# Exploring a nanobody interface with a TerB family protein

The target is a TerB family tellurite resistance protein from Gammaproteobacteria: MIGGLRRLLGRLLPEPRSDAAGPSPELAAAVLLVEMARADHRLDPREDQEIQRQLQASFGLDERGAAELLASARQLAEESVSLHEFTRSLHSGLDYREKLRIVQMLWQVALADRELDKYEDYLVGKVAGLMYVSRGDVIRLRQQVLDSLPPPPEG

The starting binder is a nanobody: QVQLVESGGGLVQAGGSLRLSCAASGSIRGFDSIGWYRQAPGKQRELVAVIILGSIKNYADSVEGRSTISSDNAKNTVYLQLSSLKPEDTAVYYCNAEKPPGGNILRATEYWGQGTQVTVSS

Predicted complex (target, then binder):
Amino acid sequence: MIGGLRRLLGRLLPEPRSDAAGPSPELAAAVLLVEMARADHRLDPREDQEIQRQLQASFGLDERGAAELLASARQLAEESVSLHEFTRSLHSGLDYREKLRIVQMLWQVALADRELDKYEDYLVGKVAGLMYVSRGDVIRLRQQVLDSLPPPPEG
Amino acid sequence: QVQLVESGGGLVQAGGSLRLSCAASGSIRGFDSIGWYRQAPGKQRELVAVIILGSIKNYADSVEGRSTISSDNAKNTVYLQLSSLKPEDTAVYYCNAEKPPGGNILRATEYWGQGTQVTVSS
């Protein structure tokens, strides 16, 4: 109770900014990816490899750098009670074009197996909303990612 | 390197229209964003219109409803159509594009054209 009030008062009262560093945008994005994968309720080693592959591709990291980022993201996700810290960090640190790239990346992970869990859909929408990405743009990016997937096998 | 060349500026009467073109030296499909900014004398450069990730269009409030951004991938050209021009639209219009170097989507490199003057007379 008192801790919540102090946090609110700190936001309302001006304080010198001695630490402008929250989590890096790359780390914040990685935490969101980890949380989306955990929301699937499937602890598949192939999902870990896919997240690492996405971190390499999206941030230009080598295998070791992506593994280190992923390990840091997992630790931070376990310690956190809310995604709002990470979405706020992305919102304050990125312009609209960069936010759209983050939403695109989230869709790429959520749709990697061609099946969209309702919670993943909700999570991408919520994160995008907290970054002030319009609902129309979120939906357009989802369709764009779906259109880029190979067709599902027959059966 | 990427080169962006604007054309289509000039003197236009208030209420008129014009079409700006931005020709890129390479494929515009390789850009994460491409569009237009403008700078009036004594003012900061401001967004006019941009295409993001190939399909998402974002317009400044000052030109919404009277501007259209479009692209022609075969010609590697992006267009800005402005209508109902006002003296306040007088500015140098710059083409801008972003491409992430080294694959990091959060650290894109910007490219700017030389600018084209638009002057709207009353």
């Amino acid at each position: 109770m008192i801790g919540g009030l102090r946090r609110l008062l700190g936001r309302l009262l001006p304080e010198p900014r001695s630490d402008a560093a929250g989590p890096s945008p790359e780390l914040a994005a990685a935490v969101l990816l980890v949380e989306m994968a955990r929301a699937d309720h499937r602890l598949d080693p192939r999902e870990d490899q896919e997240i690492q592959r996405q971190l390499q591709a999206s941030f230009g990291l080598d295998e070791r750098g992506a593994a280190e980022l992923l390990a840091s993201a997992r630790q931070l996700a376990e310690e956190s009670v809310s995604l709002h810290e990470f979405t706020r960090s992305l919102h304050s640190g990125l312009d609209y074009r960069e936010k759209l790239r983050i939403v695109q990346m989230l869709w790429q992970v959520a749709l990697a197996d061609r099946e969209l869990d309702k919670y993943e859909d909700y999570l991408v929408g919520k994160v995008a909303g907290l970054m002030y990405v319009s609902r129309g743009d979120v939906i357009r990016l989802r369709q764009q990612v779906l259109d880029s997937l190979p067709p599902p096998p027959e059966g | 390197q990427v080169q962006l060349v604007e054309s289509g500026g000039g003197l236009v009467q208030a209420g008129g229209s014009l079409r700006l073109s931005c020709a890129a030296s390479g494929s515009i499909r390789g850009f994460d964003s491409i569009g237009w900014y403008r700078q009036a004398p004594g003012k900061q450069r401001e967004l006019v219109a941009v295409i993001i990730l190939g399909s998402i269009k974002n317009y400044a409030d000052s030109v919404e409803g009277r501007s259209t951004i479009s692209s022609d991938n075969a010609k590697n050209t992006v267009y800005l159509q402005l209508s109902s021009l006002k003296p306040e639209d007088t500015a140098v219009y710059y083409c801008n594009a972003e491409k992430p170097p080294g694959g990091n989507i959060l650290r894109a490199t910007e490219y700017w054209g030389q600018g084209t003057q638009v002057t709207v007379s009353s």

The site is mostly helical. The binder's CDR2 loop lies against target Leu100, Leu141 and Gln144, while CDR3 reaches a patch around target Phe59 and Ile102. Target Arg97 and Arg101 meet all three CDR loops.

Every structure and binding outcome here comes from prediction, and none has been measured. Numbering is sequential along each chain, with no antibody scheme. Replacements are always in the binder, and each variant is built on and compared with the running best.

## Gly30 to Asn

Gly30, in CDR1, makes no steady contact with the target. Does giving it a polar side chain matter?

Result: The replacement is predicted to be helpful and is carried forward. Asn30 has no steady target contact either, so the contacts do not explain the gain.

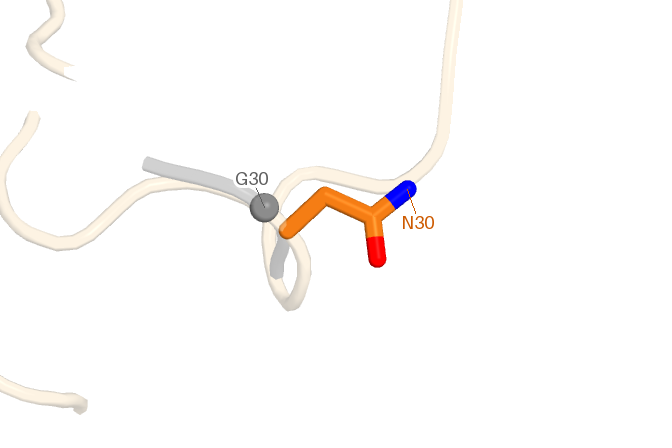
Gly30 to Asn is shown with old in gray and new in orange; target residues, blue in close-ups, are too distant to appear. Each close-up shows one of several predicted models, with close polar atoms joined by dashes; the discussion ignores those that don't recur across predictions.

## Ile52 to Leu and Leu53 to Ala

In CDR2, Ile52 rests against target Arg97 and Leu100. Leu53 touches target Leu100, Arg101, Gln104 and Leu141, and its backbone hydrogen-bonds to Gln144. What follows from reshaping one side chain and shortening the other?

Result: The variant underperforms in silico and is dropped. Leu52 keeps its partners and adds target Arg101, but Ala53 only grazes the target. Although some contacts form elsewhere, binder Ser55 loses its hydrogen bond and binder Glu98 its salt bridge to target Arg101. Lost bulk at 53 is a plausible cause, but neither replacement is tested alone.

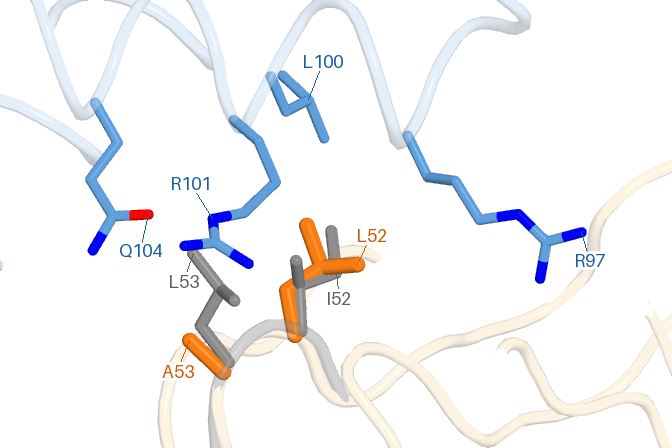
Ile52 to Leu and Leu53 to Ala appear with target Arg97, Leu100, Arg101 and Gln104, the old binder overlaid on the new pose.

## Gly54 to Lys

Gly54, in CDR2, just brushes target Gln144. How does a long, positive side chain fare here?

Result: The predicted effect is positive, and Lys54 joins the running best. It has no lasting target contact, which leaves the reason unclear.

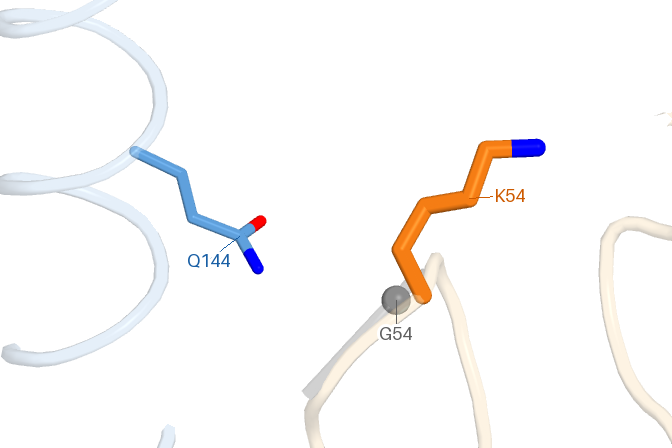
Gly54 to Lys is shown beside target Gln144.

## Gly103 to Thr and Leu106 to Ile

In CDR3, Gly103 skims target residues Ala57 through Gly60, while Leu106 nestles among target Pro25, Glu26, Phe59, Leu94 and Ile102. What happens when both become branched close to the backbone?

Result: The predicted loss is large, and the pair is discarded. The binder can no longer be placed confidently. The loop may need glycine's flexibility, leucine's shape or both.

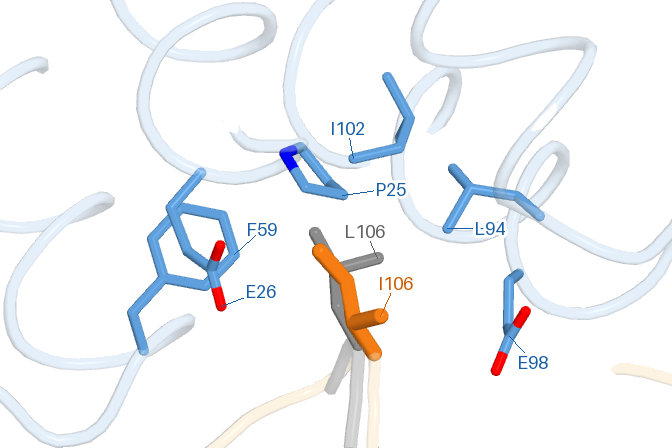
Leu106 to Ile is shown among target Pro25, Glu26, Phe59, Leu94 and Ile102.

## Asp32 to Leu and Ser33 to Asp

In CDR1, Asp32 forms a salt bridge with target Arg101, and Ser33 hydrogen-bonds to target Arg97. What does moving the negative charge along by one position do?

Result: This is predicted to be very harmful and is not kept. Asp33 forms salt bridges with both arginines, while Leu32 merely leans on target Arg101. Binder Tyr37 also loses a hydrogen bond to target Arg97. The charge's exact location may matter, since the new salt bridges do not rescue the pair.

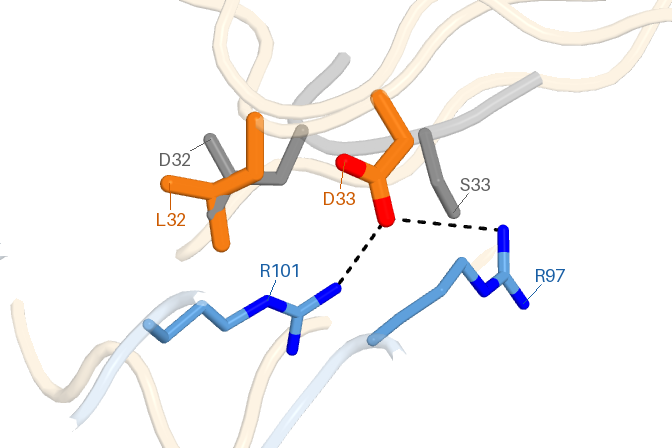
Asp32 to Leu and Ser33 to Asp appear with target Arg97 and Arg101.

## Asn96 to Glu and Glu110 to Gln

Both CDR3 residues meet target Arg97, Asn96 through a hydrogen bond and Glu110 through a salt bridge. What if the charge sits at 96 instead?

Result: The variant outperforms the running best in silico, and both replacements stay. Glu96 now makes the salt bridge, while Gln110 hardly reaches the arginine. Position 96 may be the better place for an acid, though the gain belongs to the pair.

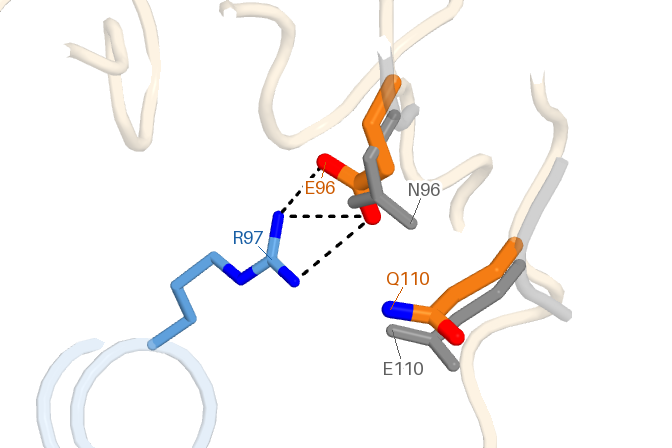
Asn96 to Glu and Glu110 to Gln are shown with target Arg97.

## Ile52 to Arg

Ile52 lies against target Arg97 and Leu100. How does a longer, charged residue compare?

Result: The predicted effect is strongly negative, so Ile52 stays. No reliable binding arrangement emerges. Arginine probably fits poorly between a like charge and a hydrophobic side chain.

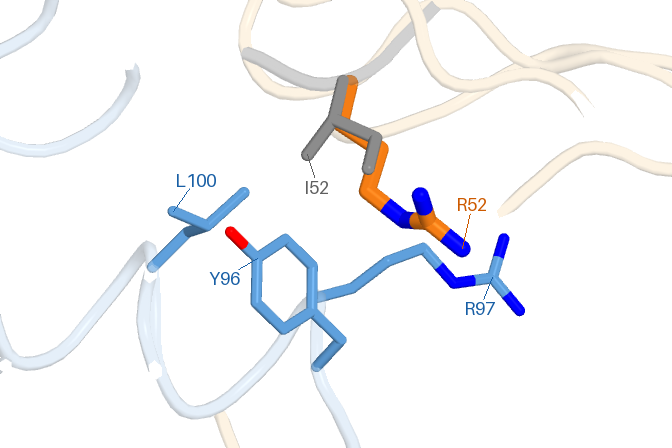
Ile52 to Arg is overlaid on the earlier pose, beside target Tyr96, Arg97 and Leu100.

## Ser55 to His

Ser55, in CDR2, hydrogen-bonds to target Gln144. What does a polar ring do in its place?

Result: A large predicted loss rules this variant out. His55 presses against target Gln144 without the hydrogen bond, and binder Leu53 loses contact with target Arg101. The ring's bulk may disturb the seating of CDR2.

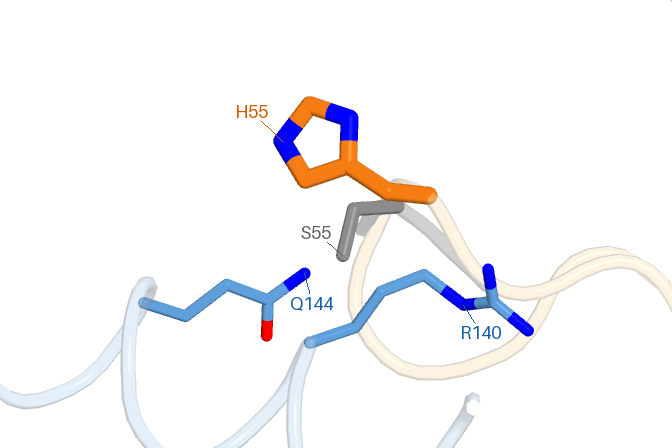
Ser55 to His is shown with target Arg140 and Gln144.

## Leu106 to Phe

Leu106 occupies the largely hydrophobic patch around target Phe59, Leu94 and Ile102. How does an aromatic side chain fare there?

Result: The replacement is predicted to be harmful, and leucine is retained. Phe106 touches the same target residues, so the contacts alone give no explanation. The rigid ring may simply fit less well.

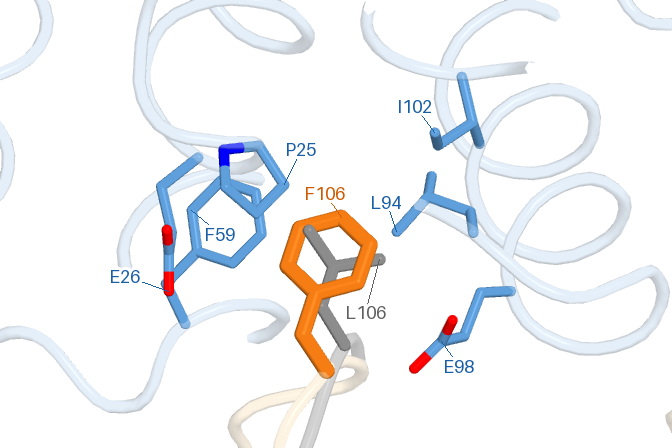
Leu106 to Phe appears among target Pro25, Glu26, Phe59, Leu94 and Ile102.

## Ile105 to His

Ile105, in CDR3, shares a backbone hydrogen bond with target Ser58 and also sits against target Phe59, Arg101 and Met105. What is the effect of histidine here?

Result: The variant underperforms badly in silico and is set aside. Its position on the target becomes uncertain. A polar ring is probably a poor match for the greasy surface of phenylalanine and methionine.

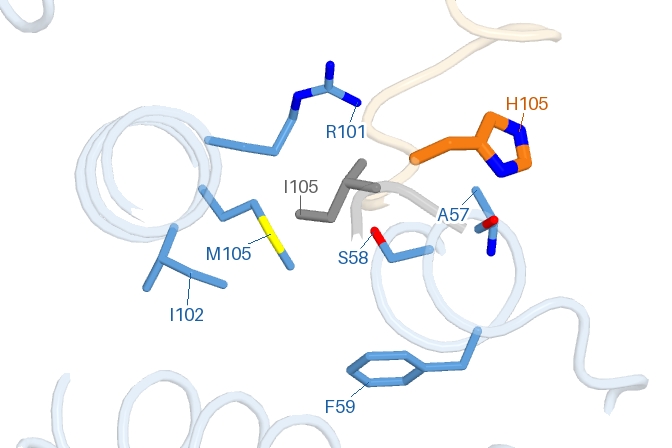
Ile105 to His is shown with target Ser58, Phe59, Arg101 and Met105.

## Ser55 to Thr

Ser55 hydrogen-bonds to target Gln144. What changes if it keeps a hydroxyl and gains a methyl group?

Result: The replacement is predicted to be harmless but brings no clear gain, so Ser55 remains. Thr55 touches target Arg140 and gives up the hydrogen bond. That bond thus seems dispensable, which points to size as histidine's likelier problem at this position.

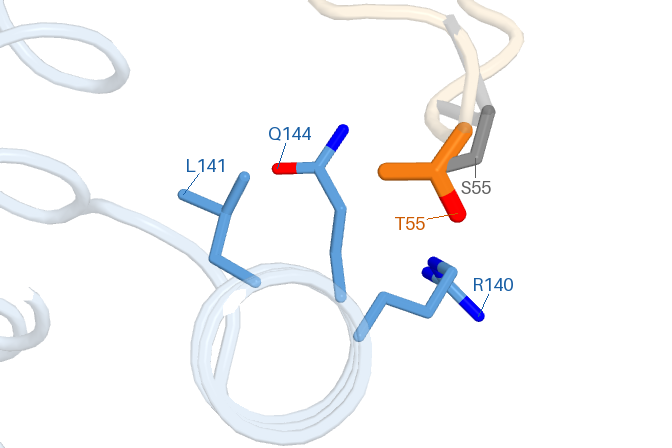
Ser55 to Thr appears with target Arg140, Leu141 and Gln144, the old binder overlaid on the new pose.

## Glu96 to Ile

Binder Glu96 forms a salt bridge with target Arg97. What happens with a hydrophobic residue instead?

Result: The predicted loss is large, and Glu96 is kept. Ile96 makes no steady target contact, and binder Ser33 loses its hydrogen bond to target Arg97. This arginine appears to favor a polar partner at 96, which both asparagine and glutamate supply.

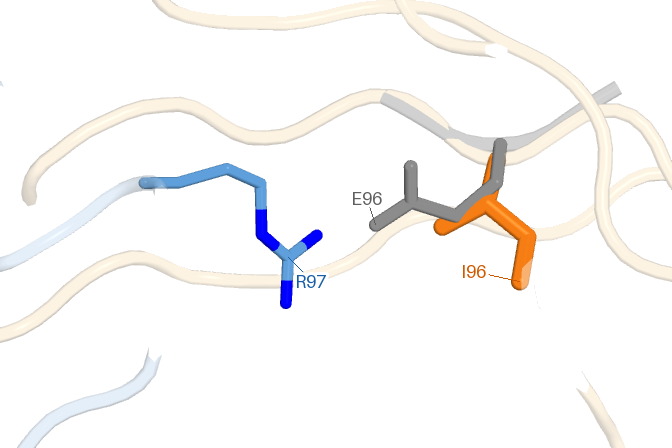
Glu96 to Ile is shown beside target Arg97.

## Asp32 to Tyr and Asn58 to Met

Asp32 pairs with the charge of target Arg101, while binder Asn58, in CDR2, lightly touches target Tyr96. How do two larger, less polar residues compare?

Result: Together they are predicted to be very harmful, and neither is adopted. The model finds no dependable placement for the binder. Losing the Asp32 salt bridge is a likely contributor, though both variants that remove it carry a second replacement.

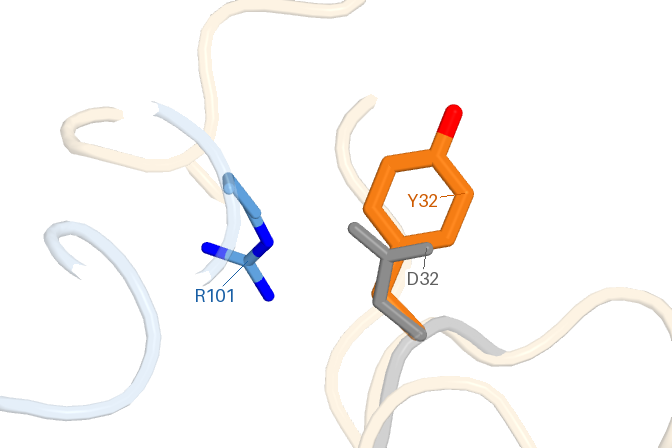
Asp32 to Tyr is overlaid on the earlier pose, next to target Arg101.

## Leu53 to Val

Leu53 lies across target Leu100, Arg101 and Gln104, with a backbone hydrogen bond to target Gln144. What does a shorter hydrophobic side chain do?

Result: The variant underperforms by a wide margin in silico, so Leu53 stays. Val53 touches target Gln104 and Leu141 but loses the other contacts. Leucine's reach seems to matter, consistent with the earlier variant containing Ala53.

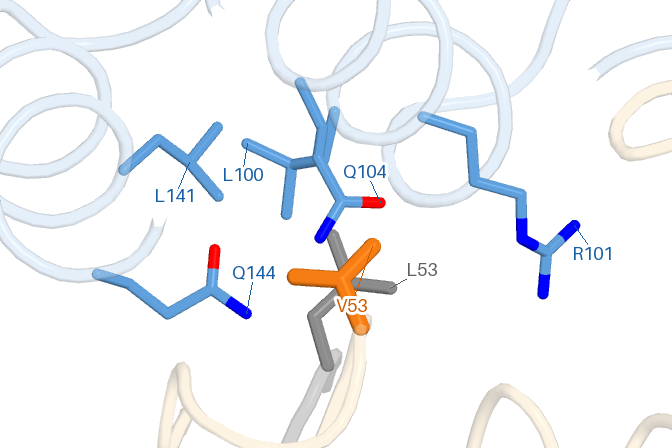
Leu53 to Val appears with target Leu100, Arg101, Gln104, Leu141 and Gln144.

## Lys99 to Arg

Lys99, in CDR3, has no steady partner on the target. Does the kind of positive side chain matter?

Result: The predicted effect is about neutral, and the running best is unchanged. Arg99 also lacks a steady partner, which may be why it makes little difference.

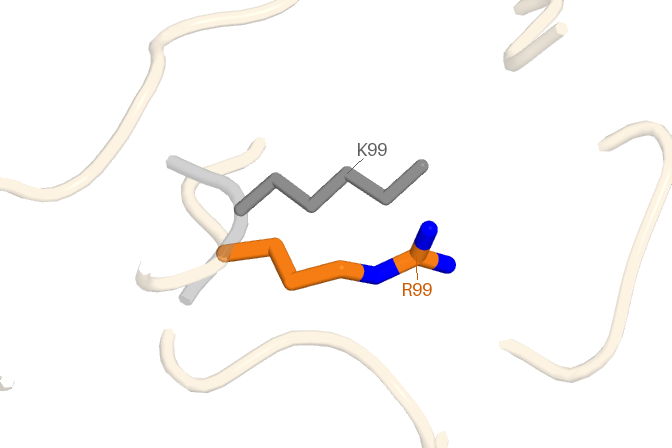
Lys99 to Arg is shown with no target residue near enough to draw.

## The final design

The overall best carries Gly30 to Asn, Gly54 to Lys, Asn96 to Glu and Glu110 to Gln. It far outperforms the starting binder in silico, and its interface is predicted with moderate confidence.

Final sequence: QVQLVESGGGLVQAGGSLRLSCAASGSIRNFDSIGWYRQAPGKQRELVAVIILKSIKNYADSVEGRSTISSDNAKNTVYLQLSSLKPEDTAVYYCEAEKPPGGNILRATQYWGQGTQVTVSS

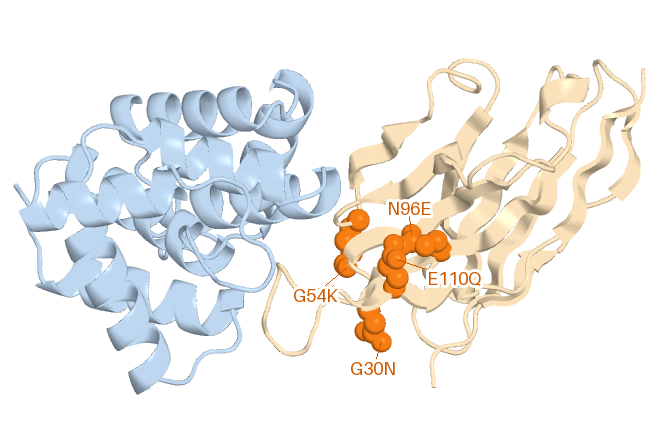
The final complex shows the target in pale blue, the binder in pale orange and the replaced side chains as orange spheres.

## What this target wants from a binder

The predictions favor well-placed acids around target Arg97 and Arg101. Binder Asp32, Glu96 and Glu98 supply the salt bridges, supported by a hydrogen bond from Ser33.

They also favor aliphatic side chains of particular shapes. Binder Ile52, Leu53 and Ile56 cover the area around target Leu100, while binder Ile105 and Leu106 cover the patch around target Phe59. Binder Asn104 and Arg107 add polar contacts to target Glu26. The roles of binder Ile56, Glu98, Asn104 and Arg107 rest on modelled contacts alone, since no variant changes them. Position 55 suits a small residue such as serine or threonine, and Asn30 and Lys54 are favored over glycine for reasons the contacts do not reveal.

The predictions argue against hydrophobic replacements for the acids at binder positions 96 and probably 32, a positive charge at 52, a shorter side chain at 53, and the rings tried at 55, 105 and 106.